Substitutions in a nanobody against Cas2

The target was the CRISPR-associated endoribonuclease Cas2 from Actinomycetes.

Target sequence: MWSMVMFDVPTKTDVDRRNANRFRHFLVDEGFGRVQLSVYAQYYPNGARAVTVLKKIKQNLPPGGDVRILHITDKQWSTASRFSRTKAASIEEKPEVGVVF

Starting nanobody, numbered sequentially along the chain: QVQLQESGGGLVQPGGSLRLSCAASGFTDDFFISNWVRQAPEKGLEWVSAITATSKKIYYKDSVKGRFTVSRDNAKNTLYLQMNSLKPEDAAQYYCAKSFFFGLSSIGYRGQGTQVTVSS

Computed backbone of the complex, before any changes:
């Protein structure tokens, strides 16, 4: 199972930009990888941790921020279409080896 | 303009220690995951360790846990791998690598590597 976090946070002031960057660091520290600038994803083998992570995301969302979280199947993830004008790229893969995050 | 340069490899006996360094330059983003990966002769690339930009999360391959320590010095833009209790199976070309996502296929930048040789 994949969890996709999509967010829109304020960036107008220096405080807003610092808050946005702190939230991005929080997502990476929770095991999310950056798919796009405001789209992060994490693979869960069984989904048991997803509830705990939802609580943490809610607690760490900056003032004025919006977040949407979508859970998708391994097949939906692996069959997603990707287009790029810079170079060919593949869909991000789940960890192959017993990597503990 | 981005560069990663590894150093600190060499020849050691089994049970010995080495400290690898990776100097990073030209990176403007601080959201990278910093990785150590290795490749032994006639083998594929193997992930070894990762550390987040905040250093709050650190990950190791099971076979190196307790022997290897990854760390960062953000003031020097340098990544380290302290390798203790080295075994013959640790002999490989070691690379530092940066990625936005976890996993070998997500590596965006990699250095030229430094050789670690373990022989009795």
């Amino acid at each position: 199972m994949w969890s996709m976090v999509m967010f829109d946070v304020p960036t107008k002031t220096d405080v807003d930009r610092r808050n946005a960057n702190r939230f991005r660091h929080f997502l990476v520290d929770e095991g999310f990888g950056r798919v796009q600038l405001s789209v992060y994803a994490q693979y869960y083998p069984n989904g048991a941790r997803a509830v705990t992570v939802l609580k943490k995301i809610k607690q760490n969302l900056p003032p004025g921020g919006d977040v949407r979280i979508l859970h998708i199947t391994d097949k939906q993830w692996s069959t997603a279409s990707r287009f790029s004008r810079t170079k060919a790229a593949s869909i991000e893969e789940k960890p192959e080896v017993g990597v503990v995050f | 303009q981005v560069q990663l340069q590894e150093s600190g490899g060499g020849l050691v006996q089994p049970g010995g220690s080495l400290r690898l360094s990776c100097a990073a330059s030209g990176f403007t983003d601080d959201f990278f995951i910093s990785n150590w990966v290795r490749q032994a002769p006639e083998k594929g690339l193997e992930w070894v360790s990762a550390i987040t930009a905040t250093s709050k999360k650190i990950y190791y391959k099971d076979s190196v846990k307790g022997r290897f320590t990854v760390s960062r010095d953000n003031a020097k833009n340098t990544l380290y791998l302290q390798m203790n209790s080295l075994k013959p199976e640790d002999a490989a070309q070691y690379y530092c690598a940066k990625s936005f996502f976890f996993g070998l296929s997500s590596i965006g930048y990699r250095g030229q590597g430094t050789q670690v040789t373990v022989s009795s």

Every structure and binding outcome described here was computed, and none was measured.

1. The F31G/F102M/S106G mutant was predicted to be a weaker binder than its parent, the starting nanobody. In the parent, Phe31 of CDR1 lay against the target's Asn21, Arg24 and His25. In CDR3, Phe102 rested on the target's Gly31 and Phe101, while Ser106 only grazed target Glu92. The mutant could not be placed reliably on the target, so its contacts were unknown. Removing two aromatic rings and adding flexible glycines may have cost both packing and loop rigidity, but the loss could not be assigned to any one substitution.

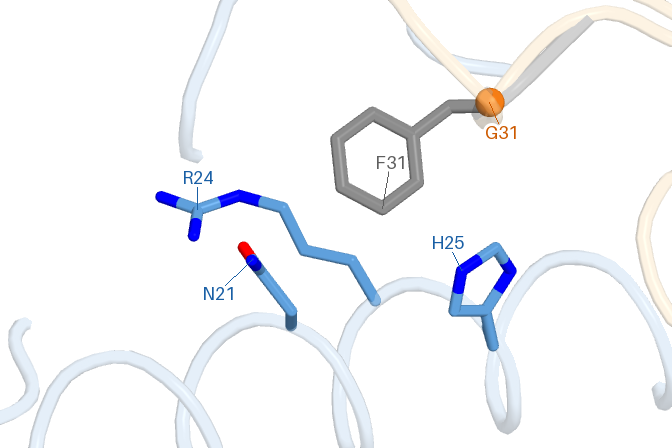
F31G laid onto the parent's pose near target Asn21, Arg24 and His25, with the old side chain in gray, the new residue in orange and the target's residues in blue. The close-ups each come from a single predicted structure, whose polar contacts are dashed; some don't hold up in repeat predictions, and the text doesn't count them.

2. The F102V mutant was expected to lose affinity for the target. Valine kept this CDR3 position hydrophobic, but it is much shorter than the ring that had reached target Gly31 and Phe101. No dependable bound structure emerged. A reasonable inference was that hydrophobicity alone did not suffice, and that the site called for the reach and flat face of an aromatic side chain.

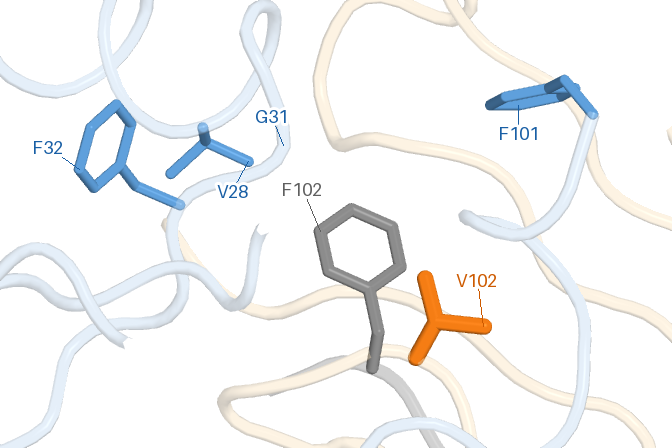
F102V in the binder, with target Val28, Gly31, Phe32 and Phe101.

3. With F101L, the binder was predicted to hold the target less firmly. The binder's own Phe101, in CDR3, had nestled against the target's strand residues Trp2, Gly33, Arg34, Val35 and Ala41, as well as Glu92 from a target loop. The mutant's placement was uncertain, but a smaller, branched leucine probably could not cover this broad, partly nonpolar patch as the ring had.

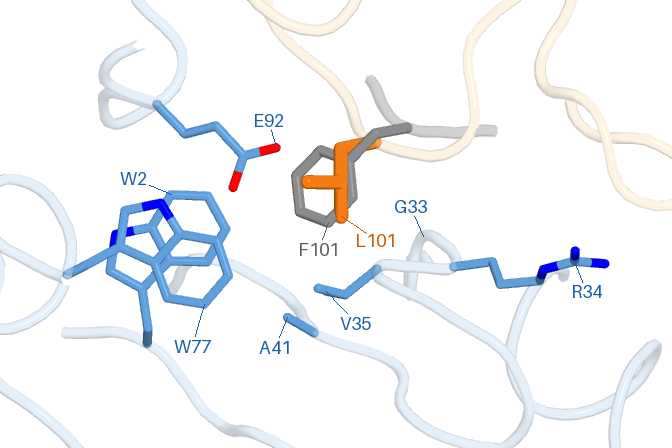
F101L in the binder, among target Trp2, Gly33, Arg34, Val35, Ala41 and Glu92.

4. For predicted binding, D30H was detrimental. Asp30 in CDR1 had formed a hydrogen bond with His25 on a target helix, and the mutant gave no trustworthy complex to compare with it. Histidine can also form hydrogen bonds, but its rigid, bulkier ring may have fitted poorly beside the target's histidine.

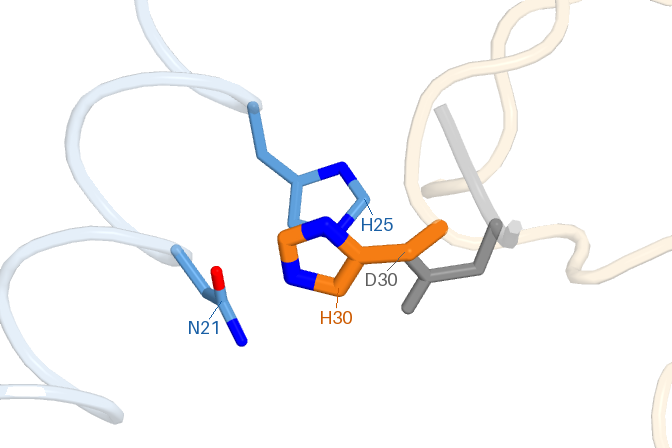
D30H laid onto the parent's pose, beside target Asn21 and His25.

5. The D30I/F100R/F101H mutant was modelled as a weaker binder than the parent, and its position on the target was unresolved. Isoleucine could not supply the side-chain hydrogen bond from binder Asp30 to target His25. Phe100 of CDR3 had leaned on target Arg34 and shared a backbone hydrogen bond with it, so an arginine there risked bringing like charges together. Histidine also put a smaller, more polar ring where binder Phe101 had covered the target's strands. Any of these could have contributed.

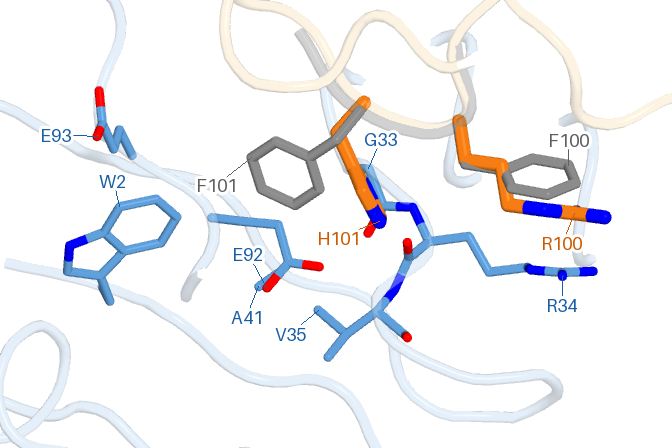
F100R/F101H laid onto the parent's pose, with target residues including Trp2, Arg34, Val35 and Glu92.

6. The K56H mutant was predicted to lose affinity. Lys56 of CDR2 had lain against target Asp29, and the mutant had no well-defined binding position. Although no salt bridge was seen in the parent, a long, positively charged side chain plausibly suited this acidic neighbour better than a shorter, mostly neutral histidine.

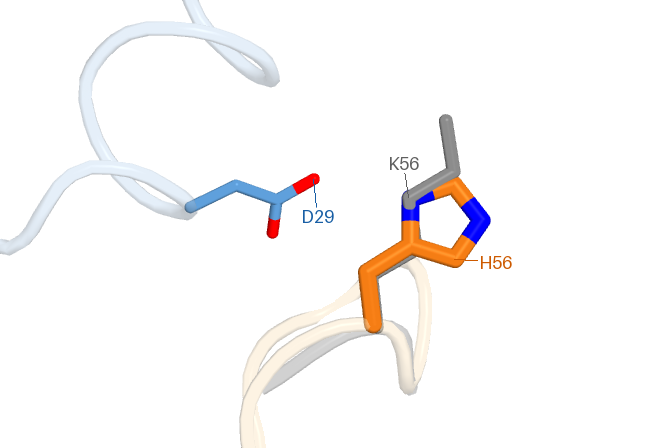
K56H in the binder, next to target Asp29.

7. With A53Y, the binder held the target more firmly in the prediction. Ala53 of CDR2 had scarcely reached target His25, whereas tyrosine packed against it. Aromatic rings associate well with histidine, and the added surface probably outweighed the accompanying loss of the hydrogen bond between binder Asp30 and the same His25. This mutant became the parent.

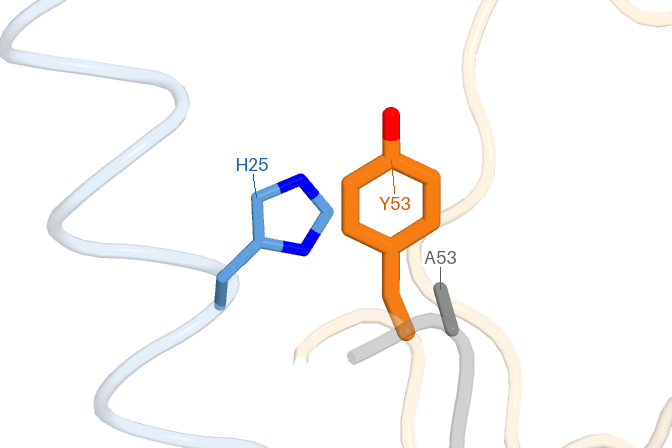
A53Y in the binder, next to target His25.

8. As far as computed binding went, F31D was beneficial. Phe31 of CDR1 had rested on the target's Asn21, Arg24 and His25. Aspartate took different partners on the target's strands, lying against Arg34 in a salt bridge and hydrogen-bonding to Tyr40. Binder Asp30 also recovered its hydrogen bond to target His25 and packed against it, while binder Phe100 lost its backbone hydrogen bond with target Arg34. A well-matched charge appeared to be worth more here than a ring on a polar surface. F31D was carried forward alongside A53Y.

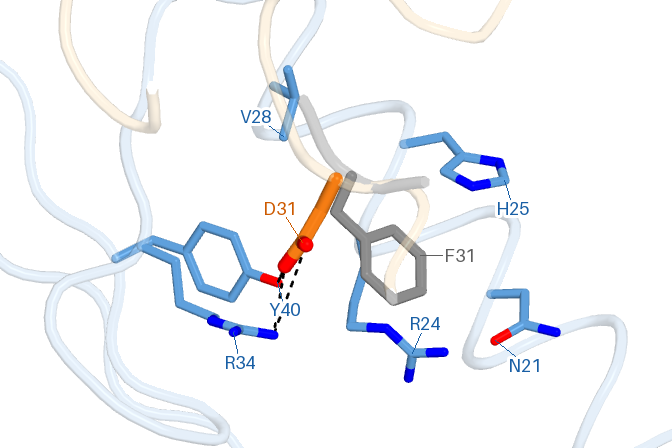
F31D in the binder, with target Asn21, Arg24, His25, Arg34 and Tyr40.

9. The Y59H/F102Y/G108E mutant was predicted to be a stronger binder than the parent. His59 in CDR2 touched target Phe101, as tyrosine had. In CDR3, Tyr102 kept its predecessor's contact with target Phe101 and added target Val99, which the binder's framework residue Trp47 now reached as well. Neither glycine nor glutamate at CDR3 position 108 made lasting contact with the target. Fuller packing around Val99 was a plausible source of the gain, although this mutant alone could not separate the three substitutions. All three passed into the new parent.

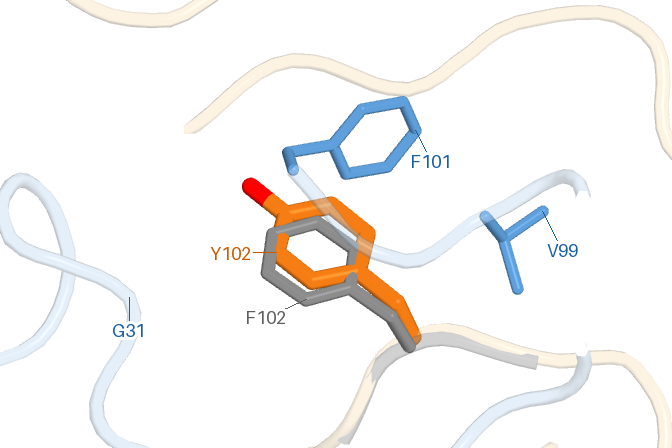
F102Y in the binder, with target Gly31, Val99 and Phe101.

10. The T52K mutant was expected to lose a great deal of affinity. Thr52 of CDR2 had fitted against Val28 and Asp29 on the target helix and hydrogen-bonded to that aspartate. With lysine, no credible bound arrangement was found. A positive charge near an aspartate can look attractive, but this close-fitting site probably had room only for a short side chain.

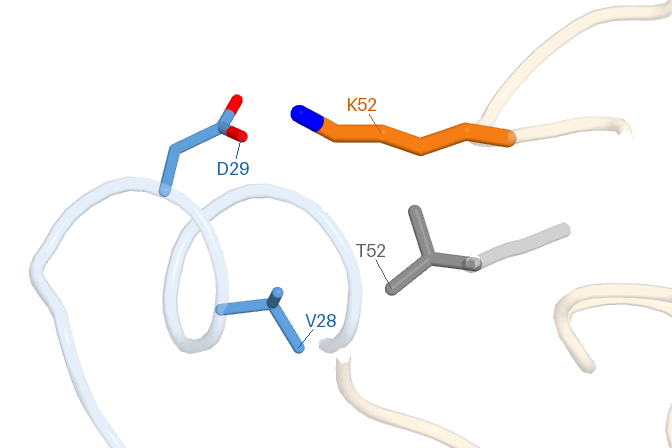
T52K in the binder, beside target Val28 and Asp29.

11. With D30Q, the binder was predicted to hold the target about as firmly as before. Glutamine in CDR1 preserved both the hydrogen bond and the packing with target His25, suggesting that the negative charge was dispensable. Elsewhere, binder Asp31 gained packing with target Val28 and Tyr40, and the backbone of binder Leu104 hydrogen-bonded to target Glu96. In exchange, binder Lys57 lost its hydrogen bond to the backbone of target Asp29, and binder Tyr102 lost touch with target Val99. The parent kept Asp30.

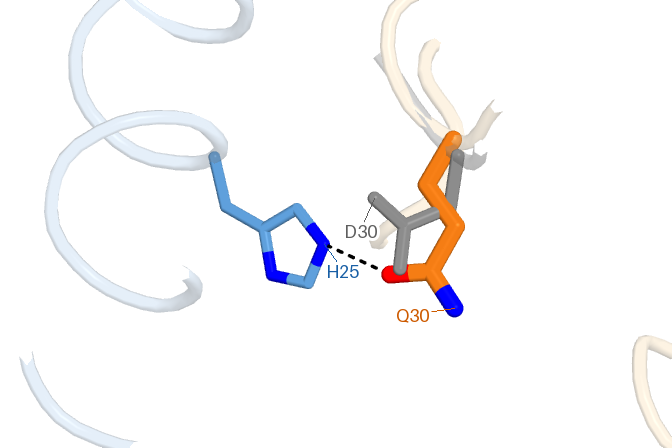
D30Q in the binder, next to target His25.

12. For modelled binding, T54Y/H59F/F100W was detrimental. In CDR2, Tyr54 still lay against target His25 and Asp29, but its backbone now made the hydrogen bond to Asp29 that the threonine side chain had supplied. Phe59 met target Val99 instead of target Phe101. In CDR3, Trp100 stayed on target Arg34 and restored the backbone hydrogen bond there. The whole binder shifted: its Asp31 packed with target Arg24 instead of Arg34, and the backbones of its Tyr53 and Ser55 hydrogen-bonded to target Asp29. The binder's own Asp29 lost a salt bridge with target Arg34, and binder Trp47 left target Phe101. The larger rings may have forced a poorer overall fit, though their separate effects were unknown.

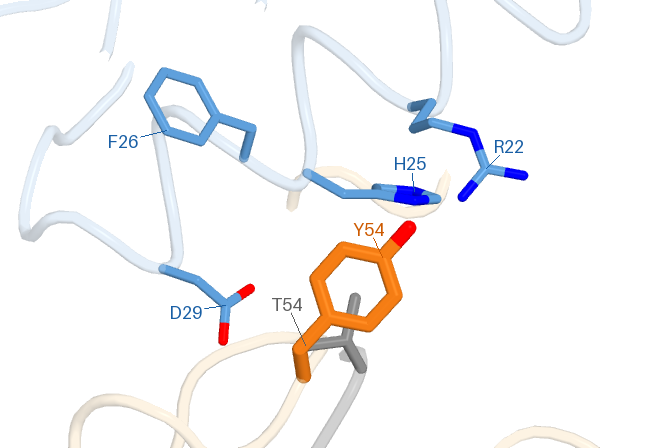
T54Y in the binder, with target Arg22, His25, Phe26 and Asp29.

13. The K57Y mutant was predicted to be a far weaker binder than the parent. Lys57 of CDR2 had lain along target Asp29 and hydrogen-bonded to its backbone. Tyrosine still touched that aspartate, but packed against target Phe101 and bonded to its backbone instead. New hydrogen bonds joined binder His59 to the backbone of target Val100 and binder Ser105 to target Glu93, while binder Trp47 lost target Phe101. These contacts did not explain so large a drop, especially as mutant 11 had lost the same lysine hydrogen bond with no net cost. One possibility was that the positive charge mattered near the target's Asp29 and Glu30.

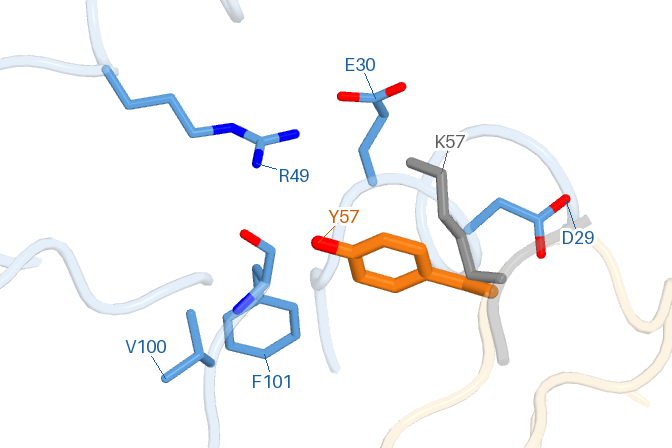
K57Y in the binder, with target Asp29, Glu30, Arg49, Val100 and Phe101.

14. The Y102F mutant was computed to lose affinity. It reversed one substitution from mutant 9, removing only a hydroxyl group from CDR3. Phenylalanine kept the contact with target Phe101 but lost target Val99, and binder Trp47 parted from both. This isolated a contribution from Tyr102, whose hydroxyl may have helped settle the target's terminal loop against the binder, although no hydrogen bond from it to the target was seen.

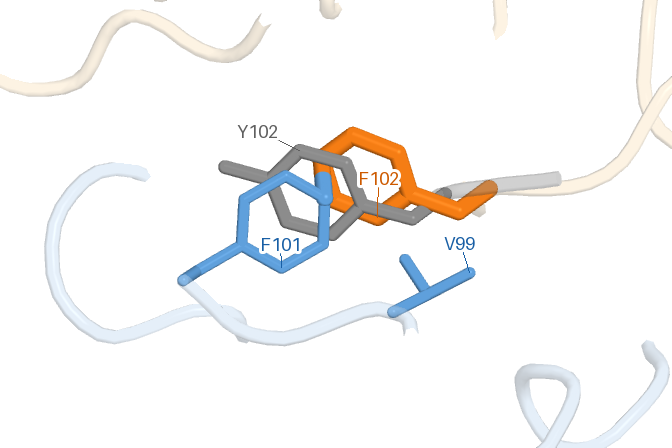
Y102F in the binder, beside target Val99 and Phe101.

15. With F101A, the binder was predicted to hold the target much less firmly. Of the target patch that this CDR3 ring had covered (Trp2, Gly33, Arg34, Val35, Ala41 and Glu92), alanine merely brushed Gly33. Binder Phe100 regained its backbone hydrogen bond with target Arg34, while binder Lys57 lost its bond to the backbone of target Asp29. Together with the leucine result, this suggested that binder Phe101 was an anchor that needed its full ring.

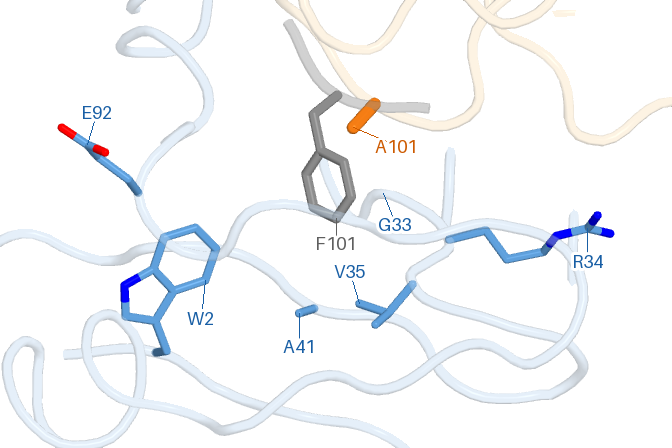
F101A in the binder, among target Trp2, Gly33, Arg34, Val35, Ala41 and Glu92.

16. As far as predicted binding went, Y102W was detrimental. Tryptophan in CDR3 still touched target Val99 and Phe101, but binder Trp47 lost both, and binder Lys57 lost its hydrogen bond to the backbone of target Asp29. The larger ring may have kept its own contacts at its neighbours' expense. With valine and phenylalanine also falling short, the position seemed to reward a particular fit more than sheer size.

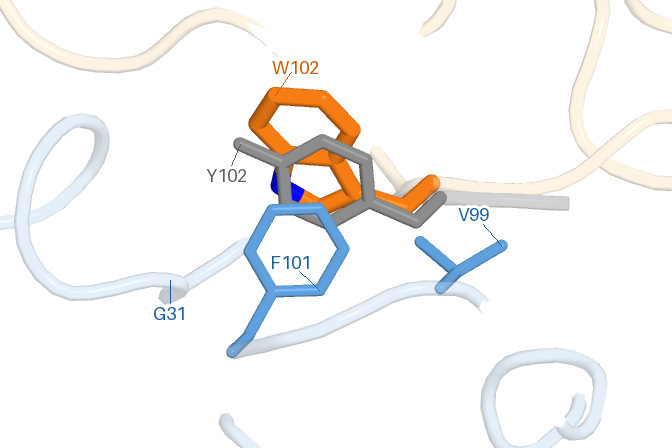
Y102W in the binder, with target Gly31, Val99 and Phe101.

The best design overall was mutant 9, which carried F31D/A53Y/Y59H/F102Y/G108E relative to the starting nanobody. It was predicted to bind far better than the start, and its interface was modelled with confidence.

Its sequence was: QVQLQESGGGLVQPGGSLRLSCAASGFTDDDFISNWVRQAPEKGLEWVSAITYTSKKIHYKDSVKGRFTVSRDNAKNTLYLQMNSLKPEDAAQYYCAKSFFYGLSSIEYRGQGTQVTVSS

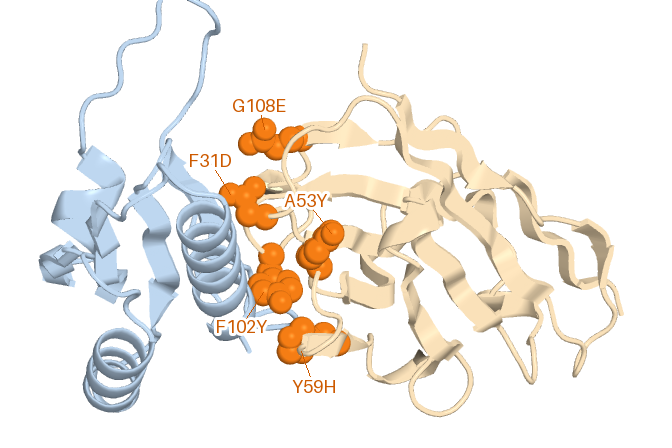
The whole final complex, with the target in pale blue, the binder in pale orange and the side chains changed by F31D/A53Y/Y59H/F102Y/G108E as orange spheres.

The predictions favored a binder that engaged three parts of Cas2. On the target's strands, they favored phenylalanine at binder position 101, covering the patch around target Trp2, Val35 and Ala41. Beside it, target Arg34 was met by binder Phe100 and by salt bridges from binder Asp29 and Asp31, the latter also hydrogen-bonding to target Tyr40.

Along the target helix bearing His25 and Asp29, the favored binder had short hydrogen-bonding threonines at 52 and 54, a tyrosine at 53 and lysines at 56 and 57, with either aspartate or glutamine at 30. At the target's terminal loop, around Val99 and Phe101, the predictions preferred tyrosine at binder position 102, accompanied by framework Trp47. The separate value of binder His59 and Glu108 was never established.

The largest predicted losses came from removing the ring at binder position 101, putting lysine at 52 and replacing Lys57 with tyrosine. The predictions also argued against histidine at 30 or 56, leucine at 101, a smaller or larger side chain at 102, and enlarging 54, 59 and 100 together. Several disfavored mutants gained hydrogen bonds, so a new contact was a poor guide unless weighed against what the rest of the interface gave up.